This review covers a nanobody raised in silico against the Streptomyces killer toxin-like beta/gamma crystallin domain-containing protein from Pseudonocardiaceae. Residues in both chains are numbered sequentially along the sequences shown.

Target sequence: MAVAGLAAAVLMPGTAQAIGDGTCTTLRGTSGGSAYVCGDYWRSGSLYDGTYEIRSSNLYVQYQANGGRWITIGGKGTTGDGGFEQLRTFYLRACTYNGSSCGGAW

Starting nanobody: QVQLQESGGGLVQPGGSLRLSCAASGSTSSIFIMGWYRQAPGKQRELVAAITSRGSTYYADSVKGRFTISRDNAKNTVYLQMNSLKPEDTAVYYCTANDYERQVKYWGQGTQVTVSS

The two are predicted to dock like this:
Amino acid sequence: MAVAGLAAAVLMPGTAQAIGDGTCTTLRGTSGGSAYVCGDYWRSGSLYDGTYEIRSSNLYVQYQANGGRWITIGGKGTTGDGGFEQLRTFYLRACTYNGSSCGGAW
Amino acid sequence: QVQLQESGGGLVQPGGSLRLSCAASGSTSSIFIMGWYRQAPGKQRELVAAITSRGSTYYADSVKGRFTISRDNAKNTVYLQMNSLKPEDTAVYYCTANDYERQVKYWGQGTQVTVSS
Repeated sequence: MAVAGLAAAVLMPGTAQAIGDGTCTTLRGTSGGSAYVCGDYWRSGSLYDGTYEIRSSNLYVQYQANGGRWITIGGKGTTGDGGFEQLRTFYLRACTYNGSSCGGAW
Repeated sequence: QVQLQESGGGLVQPGGSLRLSCAASGSTSSIFIMGWYRQAPGKQRELVAAITSRGSTYYADSVKGRFTISRDNAKNTVYLQMNSLKPEDTAVYYCTANDYERQVKYWGQGTQVTVSS
């Protein structure tokens, strides 16, 4: 994965709430269910570091780093925390099935 | 609600050390991240360090290797050990706590750290 020449796709903290600004959101799959996630992120040089936590879930939660493929975090209903370092972008979404019936990215 | 009380700031010479403490009180059961931000005059507030309830730590590049964040979950207290202090570390340091049930970040009143000859 190339990290050089990144065009900024990261939200600015002062204008909009995004993953990792100390807030939480409910992620939904398109066929029902929910996952409650929280996160925070910080600038680190020209890139970002951050952390997230899945507080509760009855869905699959996936992450996407730097526009890559969506990767499932554990199994359906998984809770726990994780982190990322030196990314241009980091998003979470929730899916009713592993990789399908997914809501929007957060 | 949650109240954050910082302590340990002060005046120190370059190369010196300080230890900041921040105790959280009140309804603290849903705090999942505690941390430290700082703001120097005329500058934007920036993260210094953060620690999760599971003990994962995050640091600004400018303090890596010099500052250490730690947490006592039983006391809901976070610490910042600041070593090898430089004049550019001079700022008001704010303790923070992120609350997942209330969906807010709490801020302390701040403690001044001044690094000067």

The starting design is a 117-residue single domain that would meet its target mainly through three loops, CDR1, CDR2 and CDR3. The model does not settle on a placement for it, so its contacts cannot be read with any trust. Every structure and every binding outcome below is computed from predictions, and nothing has been measured. Each mutant is compared with the current lead, which at the outset is this starting design.

### F32W

Here F32W, in CDR1, is examined. Binding to the target is predicted to be enhanced by it. With F32 there is no dependable placement to describe. With W32 there is one, and the indole lies against C38, G39, T51 and E53 of the target. Tryptophan offers a larger aromatic face than phenylalanine, which probably helps it cover this patch. The edit is carried forward, and F32W becomes the current lead.

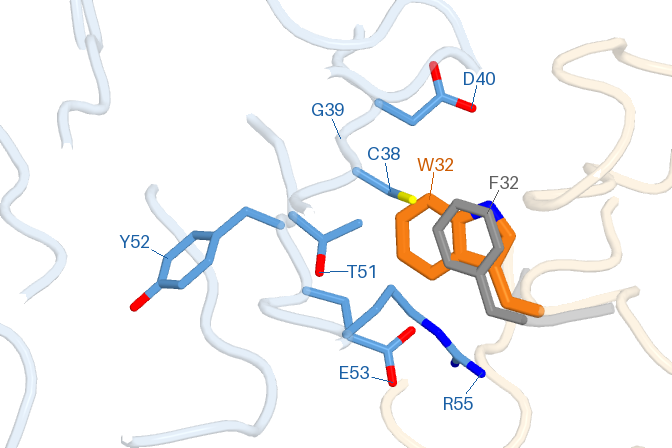
Close-up of F32W, with the old side chain in gray, the new one in orange and the target's C38, G39, T51 and E53 among the residues in blue. Each close-up shows one of several predicted models, with close polar atoms joined by dashes; the text counts only contacts that most of the models share.

### Y58I

The Y58I variant of the binder is predicted to engage the target less strongly than the current lead does. Y58 sits in CDR2, where its ring rests on the target's W42 and T51 and it also hydrogen-bonds to T51. With I58 the model loses its settled placement, so no replacement contacts can be listed. Isoleucine has neither an aromatic ring nor a hydroxyl, and losing both is a likely reason for the drop. The edit is dropped.

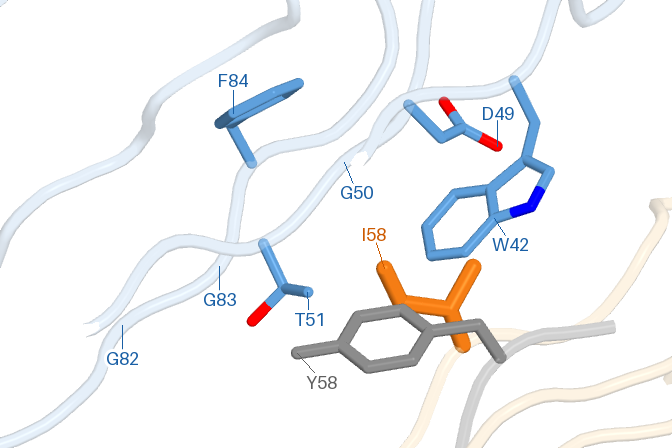
Close-up of Y58I, with the target's W42, T51, G82 and G83 among the residues drawn.

### W32V

Carrying W32V, the binder is predicted to form an interaction with the target that is much weaker than that of the current lead. W32 in CDR1 covers C38, G39, T51 and E53 of the target. V32 leaves the complex without a trustworthy placement. Valine is small and not aromatic, so it probably cannot cover the surface that tryptophan does. The lead keeps W32.

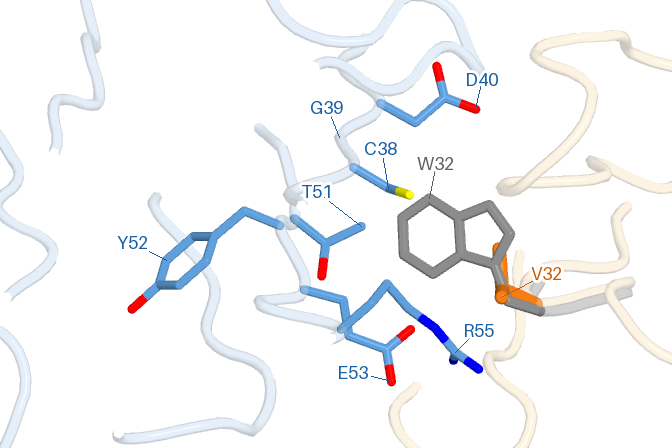
Close-up of W32V, the variant laid onto the earlier design's pose, with the target's C38, G39, T51 and E53 among the residues drawn.

### I33L

The complex formed by the target and the binder bearing I33L is likely much tighter than with the current lead, by prediction. I33, next to W32 in CDR1, only grazes the target's D40 and T51, whereas L33 sits firmly against both. Elsewhere, W32 now also touches D40, T52 rests on D81 and S56 hydrogen-bonds to D81. In exchange, the binder's Y37 and A50 let go of the target's W42. Leucine and isoleucine are equally greasy and equal in size, so the difference probably lies in where the side chain branches. The edit is carried forward, and the current lead now has F32W and I33L.

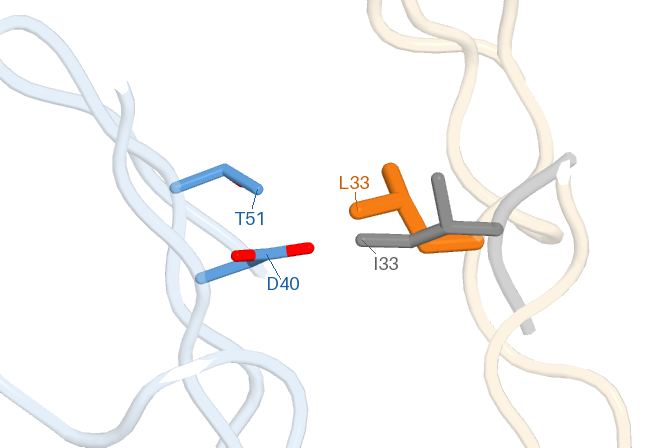
Close-up of I33L, with the target's D40 and T51 drawn.

### W32F

Here W32F is examined in the new lead. Binding to the target is predicted to be diminished by it. W32 now spans C38, G39, D40, T51 and E53 of the target, while F32 keeps only C38. This is the starting residue put back, and it again does less well than tryptophan. The smaller ring presumably covers too little of the patch. The lead stays as it was.

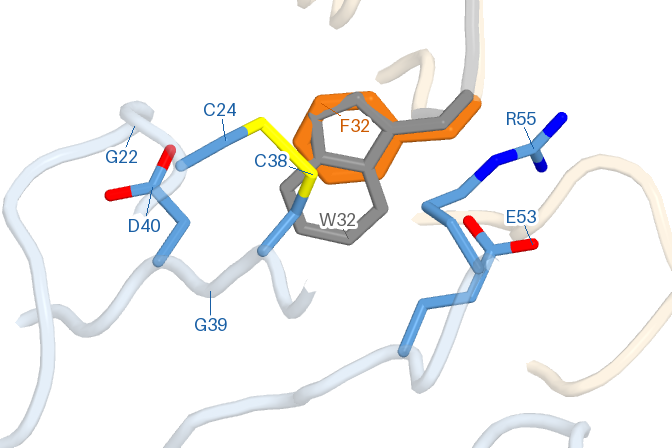
Close-up of W32F, with the target's C38, G39, D40 and E53 among the residues drawn.

### W32Y/R54S

The W32Y/R54S variant of the binder is predicted to engage the target less strongly than the current lead does. In CDR1, Y32 retains C38 and E53 but gives up G39, D40 and T51. In CDR2, R54 lies along the target's G80 and D81, and S54 replaces that with a hydrogen bond to D81. The binder's Y58 also loses its hydrogen bond to T51. Both new side chains are smaller than the old ones, so reduced coverage is a plausible cause, but the pair cannot be split into separate shares. Neither edit is kept.

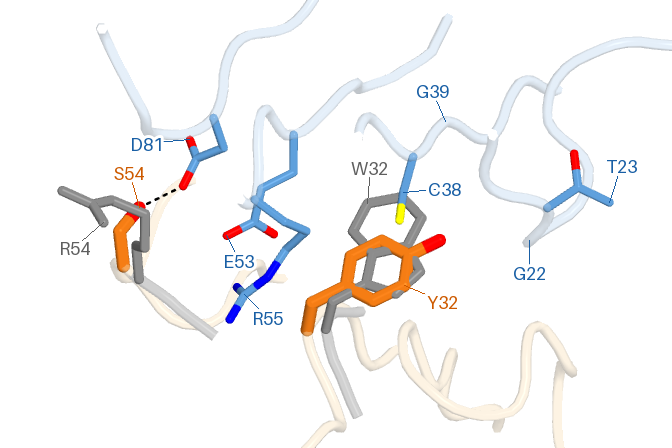
Close-up of W32Y and R54S, with the target's C38, G39, E53 and D81 among the residues drawn.

### Q103V

Carrying Q103V, the binder is predicted to form an interaction with the target that roughly matches that of the current lead. Q103, in CDR3, touches C24, hydrogen-bonds to the backbone of C24 and also hydrogen-bonds to Y36. V103 can make neither hydrogen bond, but it rests on T23 and C24. The added nonpolar contact may offset the lost polar ones. With no clear gain, the lead keeps Q103.

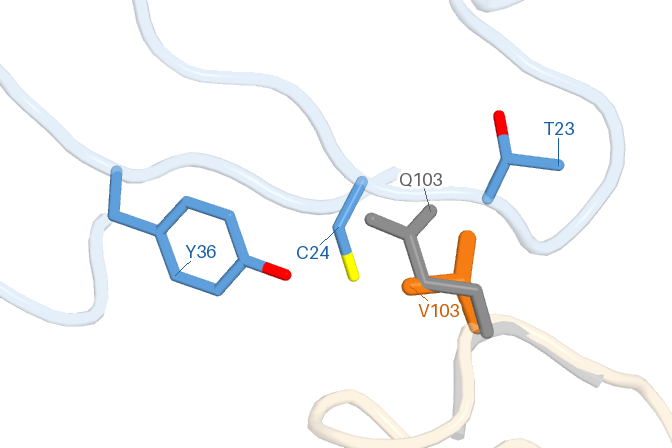
Close-up of Q103V, with the target's T23, C24 and Y36 drawn.

### Y100Q

The complex formed by the target and the binder bearing Y100Q is likely looser than with the current lead, by prediction. Y100 is a CDR3 residue whose ring lies on the target's Y36 and R55. Its side chain hydrogen-bonds to R55, and its backbone hydrogen-bonds to Y36. Q100 keeps the backbone bond and the contact with R55, and adds a side-chain hydrogen bond to Y36, but it loses the stacking surface on Y36 and the bond to R55. The binder's Q103 also loses its bond to Y36. The missing aromatic ring is the likeliest reason. The edit is dropped.

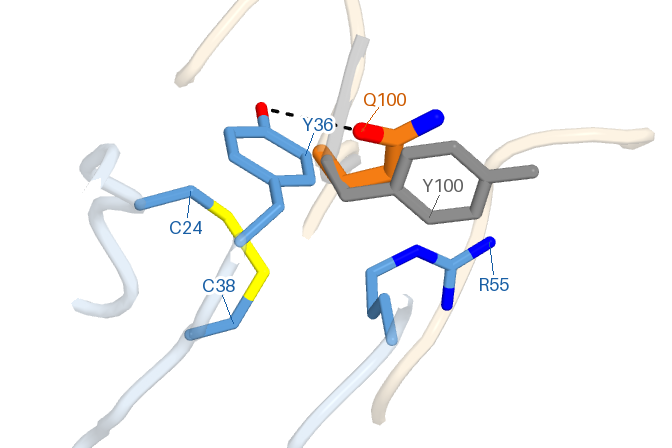
Close-up of Y100Q, with the target's C24, Y36, C38 and R55 drawn.

### R54L/Q103N

Here R54L and Q103N are examined together. Binding to the target is predicted to be enhanced by the pair. In CDR2, L54 lies on the same G80 and D81 that R54 covered. In CDR3, N103 keeps its contact with C24 and the hydrogen bond to that residue's backbone, gains T23 and gives up Y36. These changes are modest and do not clearly explain the gain, nor do they show which edit supplies it. Both are carried forward, so the current lead now has F32W, I33L, R54L and Q103N.

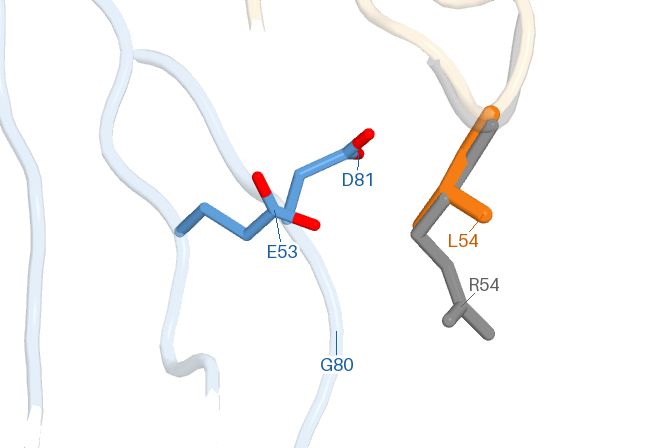
Close-up of R54L, with the target's E53, G80 and D81 drawn.

### Y58S/K105R

The Y58S/K105R variant of the binder is predicted to engage the target less strongly than the current lead does. In CDR2, Y58 covers W42, T51 and G83 of the target and hydrogen-bonds to T51 and to the backbone of G82. S58 keeps only W42. In CDR3, R105 preserves the salt bridge that K105 makes with D40 and adds a hydrogen bond to the backbone of D21. W32 gains G22 and Y37 regains W42, while N98 loses its bond to D40. The shrunken side chain at position 58 is a reasonable suspect, though the pairing leaves blame unassigned. Neither edit is kept.

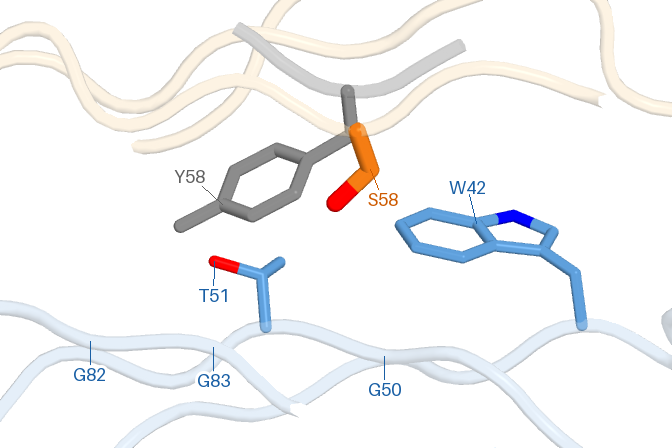
Close-up of Y58S, with the target's W42, G50, T51, G82 and G83 drawn.

### Y100Q in the newer lead

Carrying Y100Q, the binder is predicted to form an interaction with the target that is much weaker than that of the current lead. The local exchange is the one seen before: the ring's contact with Y36 and the hydrogen bond to R55 go, while the backbone bond to Y36 stays and the glutamine side chain adds its own. This time the binder's N103 also comes away from C24. Again, a polar chain probably cannot stand in for the aromatic ring. The lead keeps Y100.

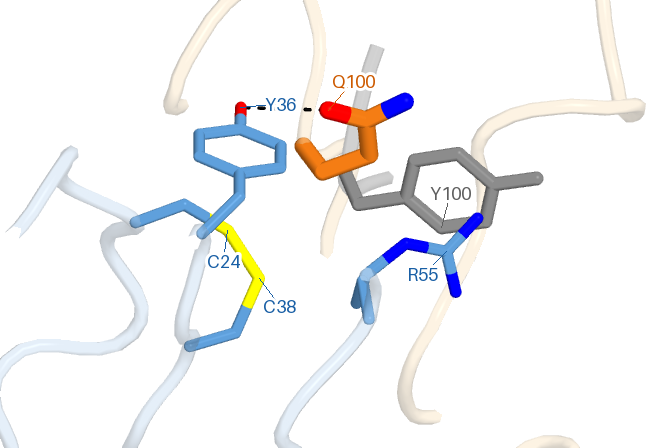
Close-up of Y100Q in the newer lead, with the target's C24, Y36, C38 and R55 drawn.

### E101V

The complex formed by the target and the binder bearing E101V is likely little different from the current lead, by prediction. E101 is in CDR3 but makes no lasting contact with the target, and neither does V101. The only change is that W32 picks up G22. A side chain that stays clear of the target can presumably change without much effect. The lead stays as it was.

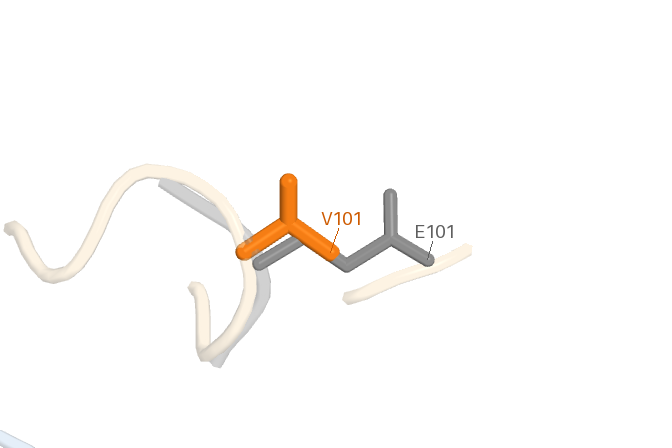
Close-up of E101V, where no target residue is close enough to be drawn.

### N98D

Here N98D is examined. Binding to the target is predicted to be strongly diminished by it. N98, in CDR3, hydrogen-bonds to the target's D40. D98 loses that bond and places a negative charge close to D40, which is itself negative. It does touch G22, W32 gains contact and a backbone hydrogen bond there, and Y37 bonds to W42, yet none of this rescues the prediction. Repulsion between the like charges is the probable cause. The lead keeps N98.

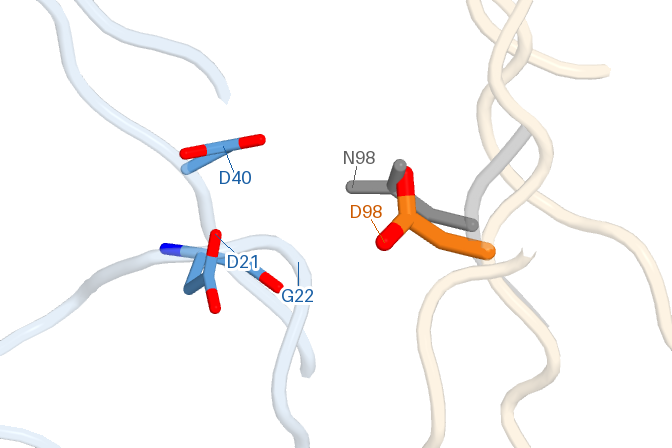
Close-up of N98D, with the target's D21, G22 and D40 drawn.

### N98Q

The N98Q variant of the binder is predicted to engage the target much less strongly than the current lead does. Q98 has the same amide group as N98 on a longer chain. It still hydrogen-bonds to D40, and it also touches D40 and G22, while the binder's S53 gains a hydrogen bond to E53. On contacts alone this looks like an improvement, so they do not explain the result. The extra length may fit poorly here, but that is only a guess. The edit is dropped.

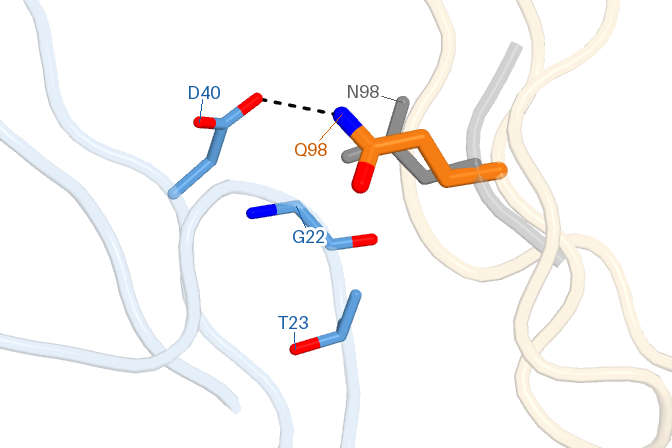
Close-up of N98Q, with the target's G22, T23 and D40 drawn.

### T52R

Carrying T52R, the binder is predicted to form an interaction with the target that is weaker than that of the current lead. T52, in CDR2, touches D81 and hydrogen-bonds to it. R52 forms a salt bridge with D81 and reaches T51 and the backbone of G82, both through hydrogen bonds. Its neighbors pay for this: L54 leaves G80, S56 loses its bond to D81 and Y58 loses its bond to G82. A50 and N98 gain minor contacts. The bulky arginine probably disturbs a loop that already fits. The lead keeps T52.

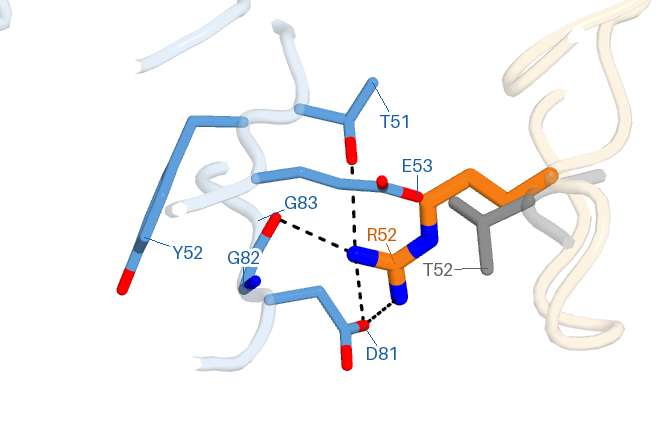
Close-up of T52R, with the target's T51, D81, G82 and G83 among the residues drawn.

### N103S

The complex formed by the target and the binder bearing N103S is likely about as tight as with the current lead, by prediction. N103 in CDR3 rests on T23 and C24 and hydrogen-bonds to the backbone of C24. S103 keeps that bond and the contact with C24, losing only T23. Serine is small and polar like asparagine, which may be why so little changes. The lead keeps N103.

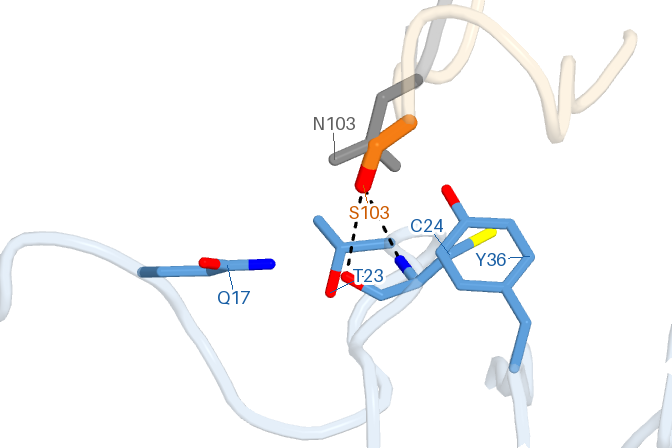
Close-up of N103S, with the target's Q17, T23, C24 and Y36 drawn.

### E101V/K105R

Here E101V and K105R are examined together. Binding to the target is predicted to be diminished by the pair. V101 stays clear of the target, as E101 does. R105 holds the salt bridge with D40 and adds a hydrogen bond to the backbone of D21, while W32, Y37 and A50 pick up contacts with G22 or W42. Since E101V alone makes little difference, suspicion falls on K105R, yet the contacts do not show why arginine should be worse than lysine. Neither edit is kept.

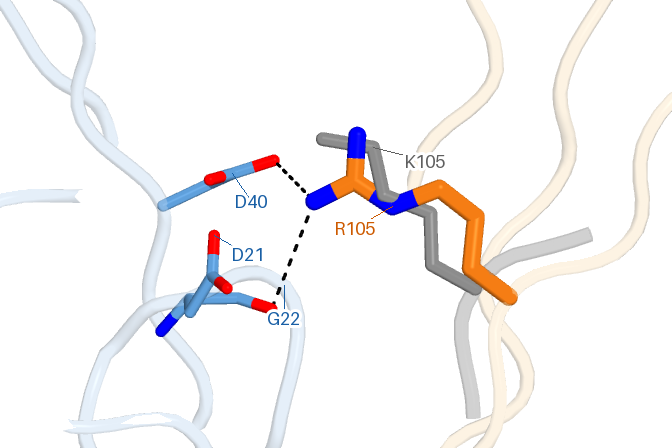
Close-up of K105R, with the target's D21, G22 and D40 drawn.

### T52I/L54V

The T52I/L54V variant of the binder is predicted to engage the target much less strongly than the current lead does. In CDR2, I52 touches T51 and D81 but cannot make the hydrogen bond that T52 makes to D81. V54 only just reaches D81 and misses G80, where L54 covers both. In CDR3, Y100 comes away from Y36. Losing a polar group at 52 and some reach at 54 probably both matter, but the pair cannot be separated. The lead stands.

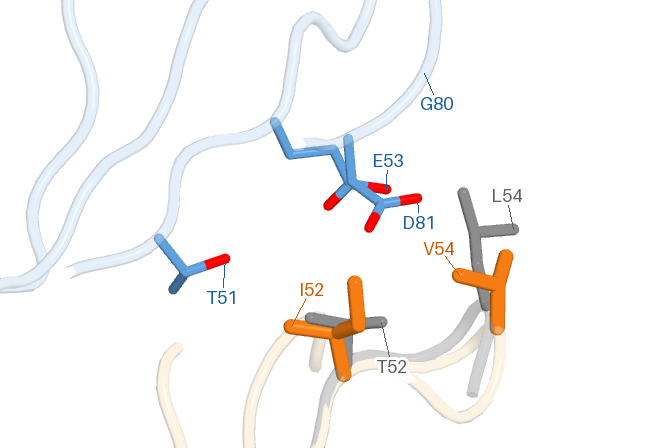
Close-up of T52I and L54V, with the target's T51, E53, G80 and D81 drawn.

### What this target wants from a binder

The best design overall is the one carrying F32W, I33L, R54L and Q103N.

Final nanobody: QVQLQESGGGLVQPGGSLRLSCAASGSTSSIWLMGWYRQAPGKQRELVAAITSLGSTYYADSVKGRFTISRDNAKNTVYLQMNSLKPEDTAVYYCTANDYERNVKYWGQGTQVTVSS

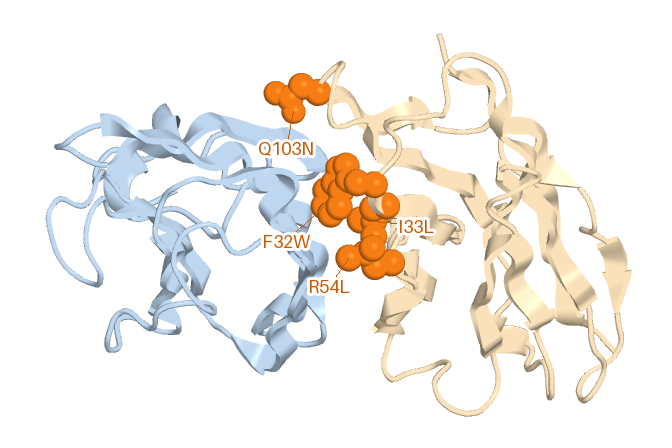
The whole final complex, with the target in pale blue, the binder in pale orange and the side chains that differ from the start as orange spheres.

It is predicted to bind far better than the starting design, though the modelled interface earns only moderate confidence.

In CDR1, the predictions favor a broad aromatic at position 32, and tryptophan in particular, over the patch formed by C38, G39, D40, T51 and E53. Phenylalanine does less well in both comparisons, valine much less well, and tyrosine was seen only alongside R54S. Beside it, leucine at 33 is strongly favored over isoleucine, against D40 and T51.

In CDR2, position 58 appears to need tyrosine, which covers W42 and bonds to T51 and G82. Position 52 favors a small residue that can hydrogen-bond to D81. Arginine there is predicted to be worse despite its salt bridge, and isoleucine fared badly in a pair. Leucine at 54 suits G80 and D81 and came in with a winning pair, so its own share is unproven. S56 adds a bond to D81, and the framework's L47 rests on W42, though neither was varied.

In CDR3, Y100 should stay aromatic to lie on Y36 and R55. N98 should stay as it is, because both a negative charge and a longer amide are predicted to cost a great deal beside D40. Lysine at 105 pairs with D40, and arginine appears in two weaker pairs. Position 103 is tolerant, with small polar or nonpolar residues giving similar predictions beside T23 and C24, and 101 seems free to vary.

Above all, the predictions advise against putting negative charge near D40, trimming the aromatic residues, or judging an edit by its number of new contacts, since several mutants gain contacts and are still predicted to bind less well.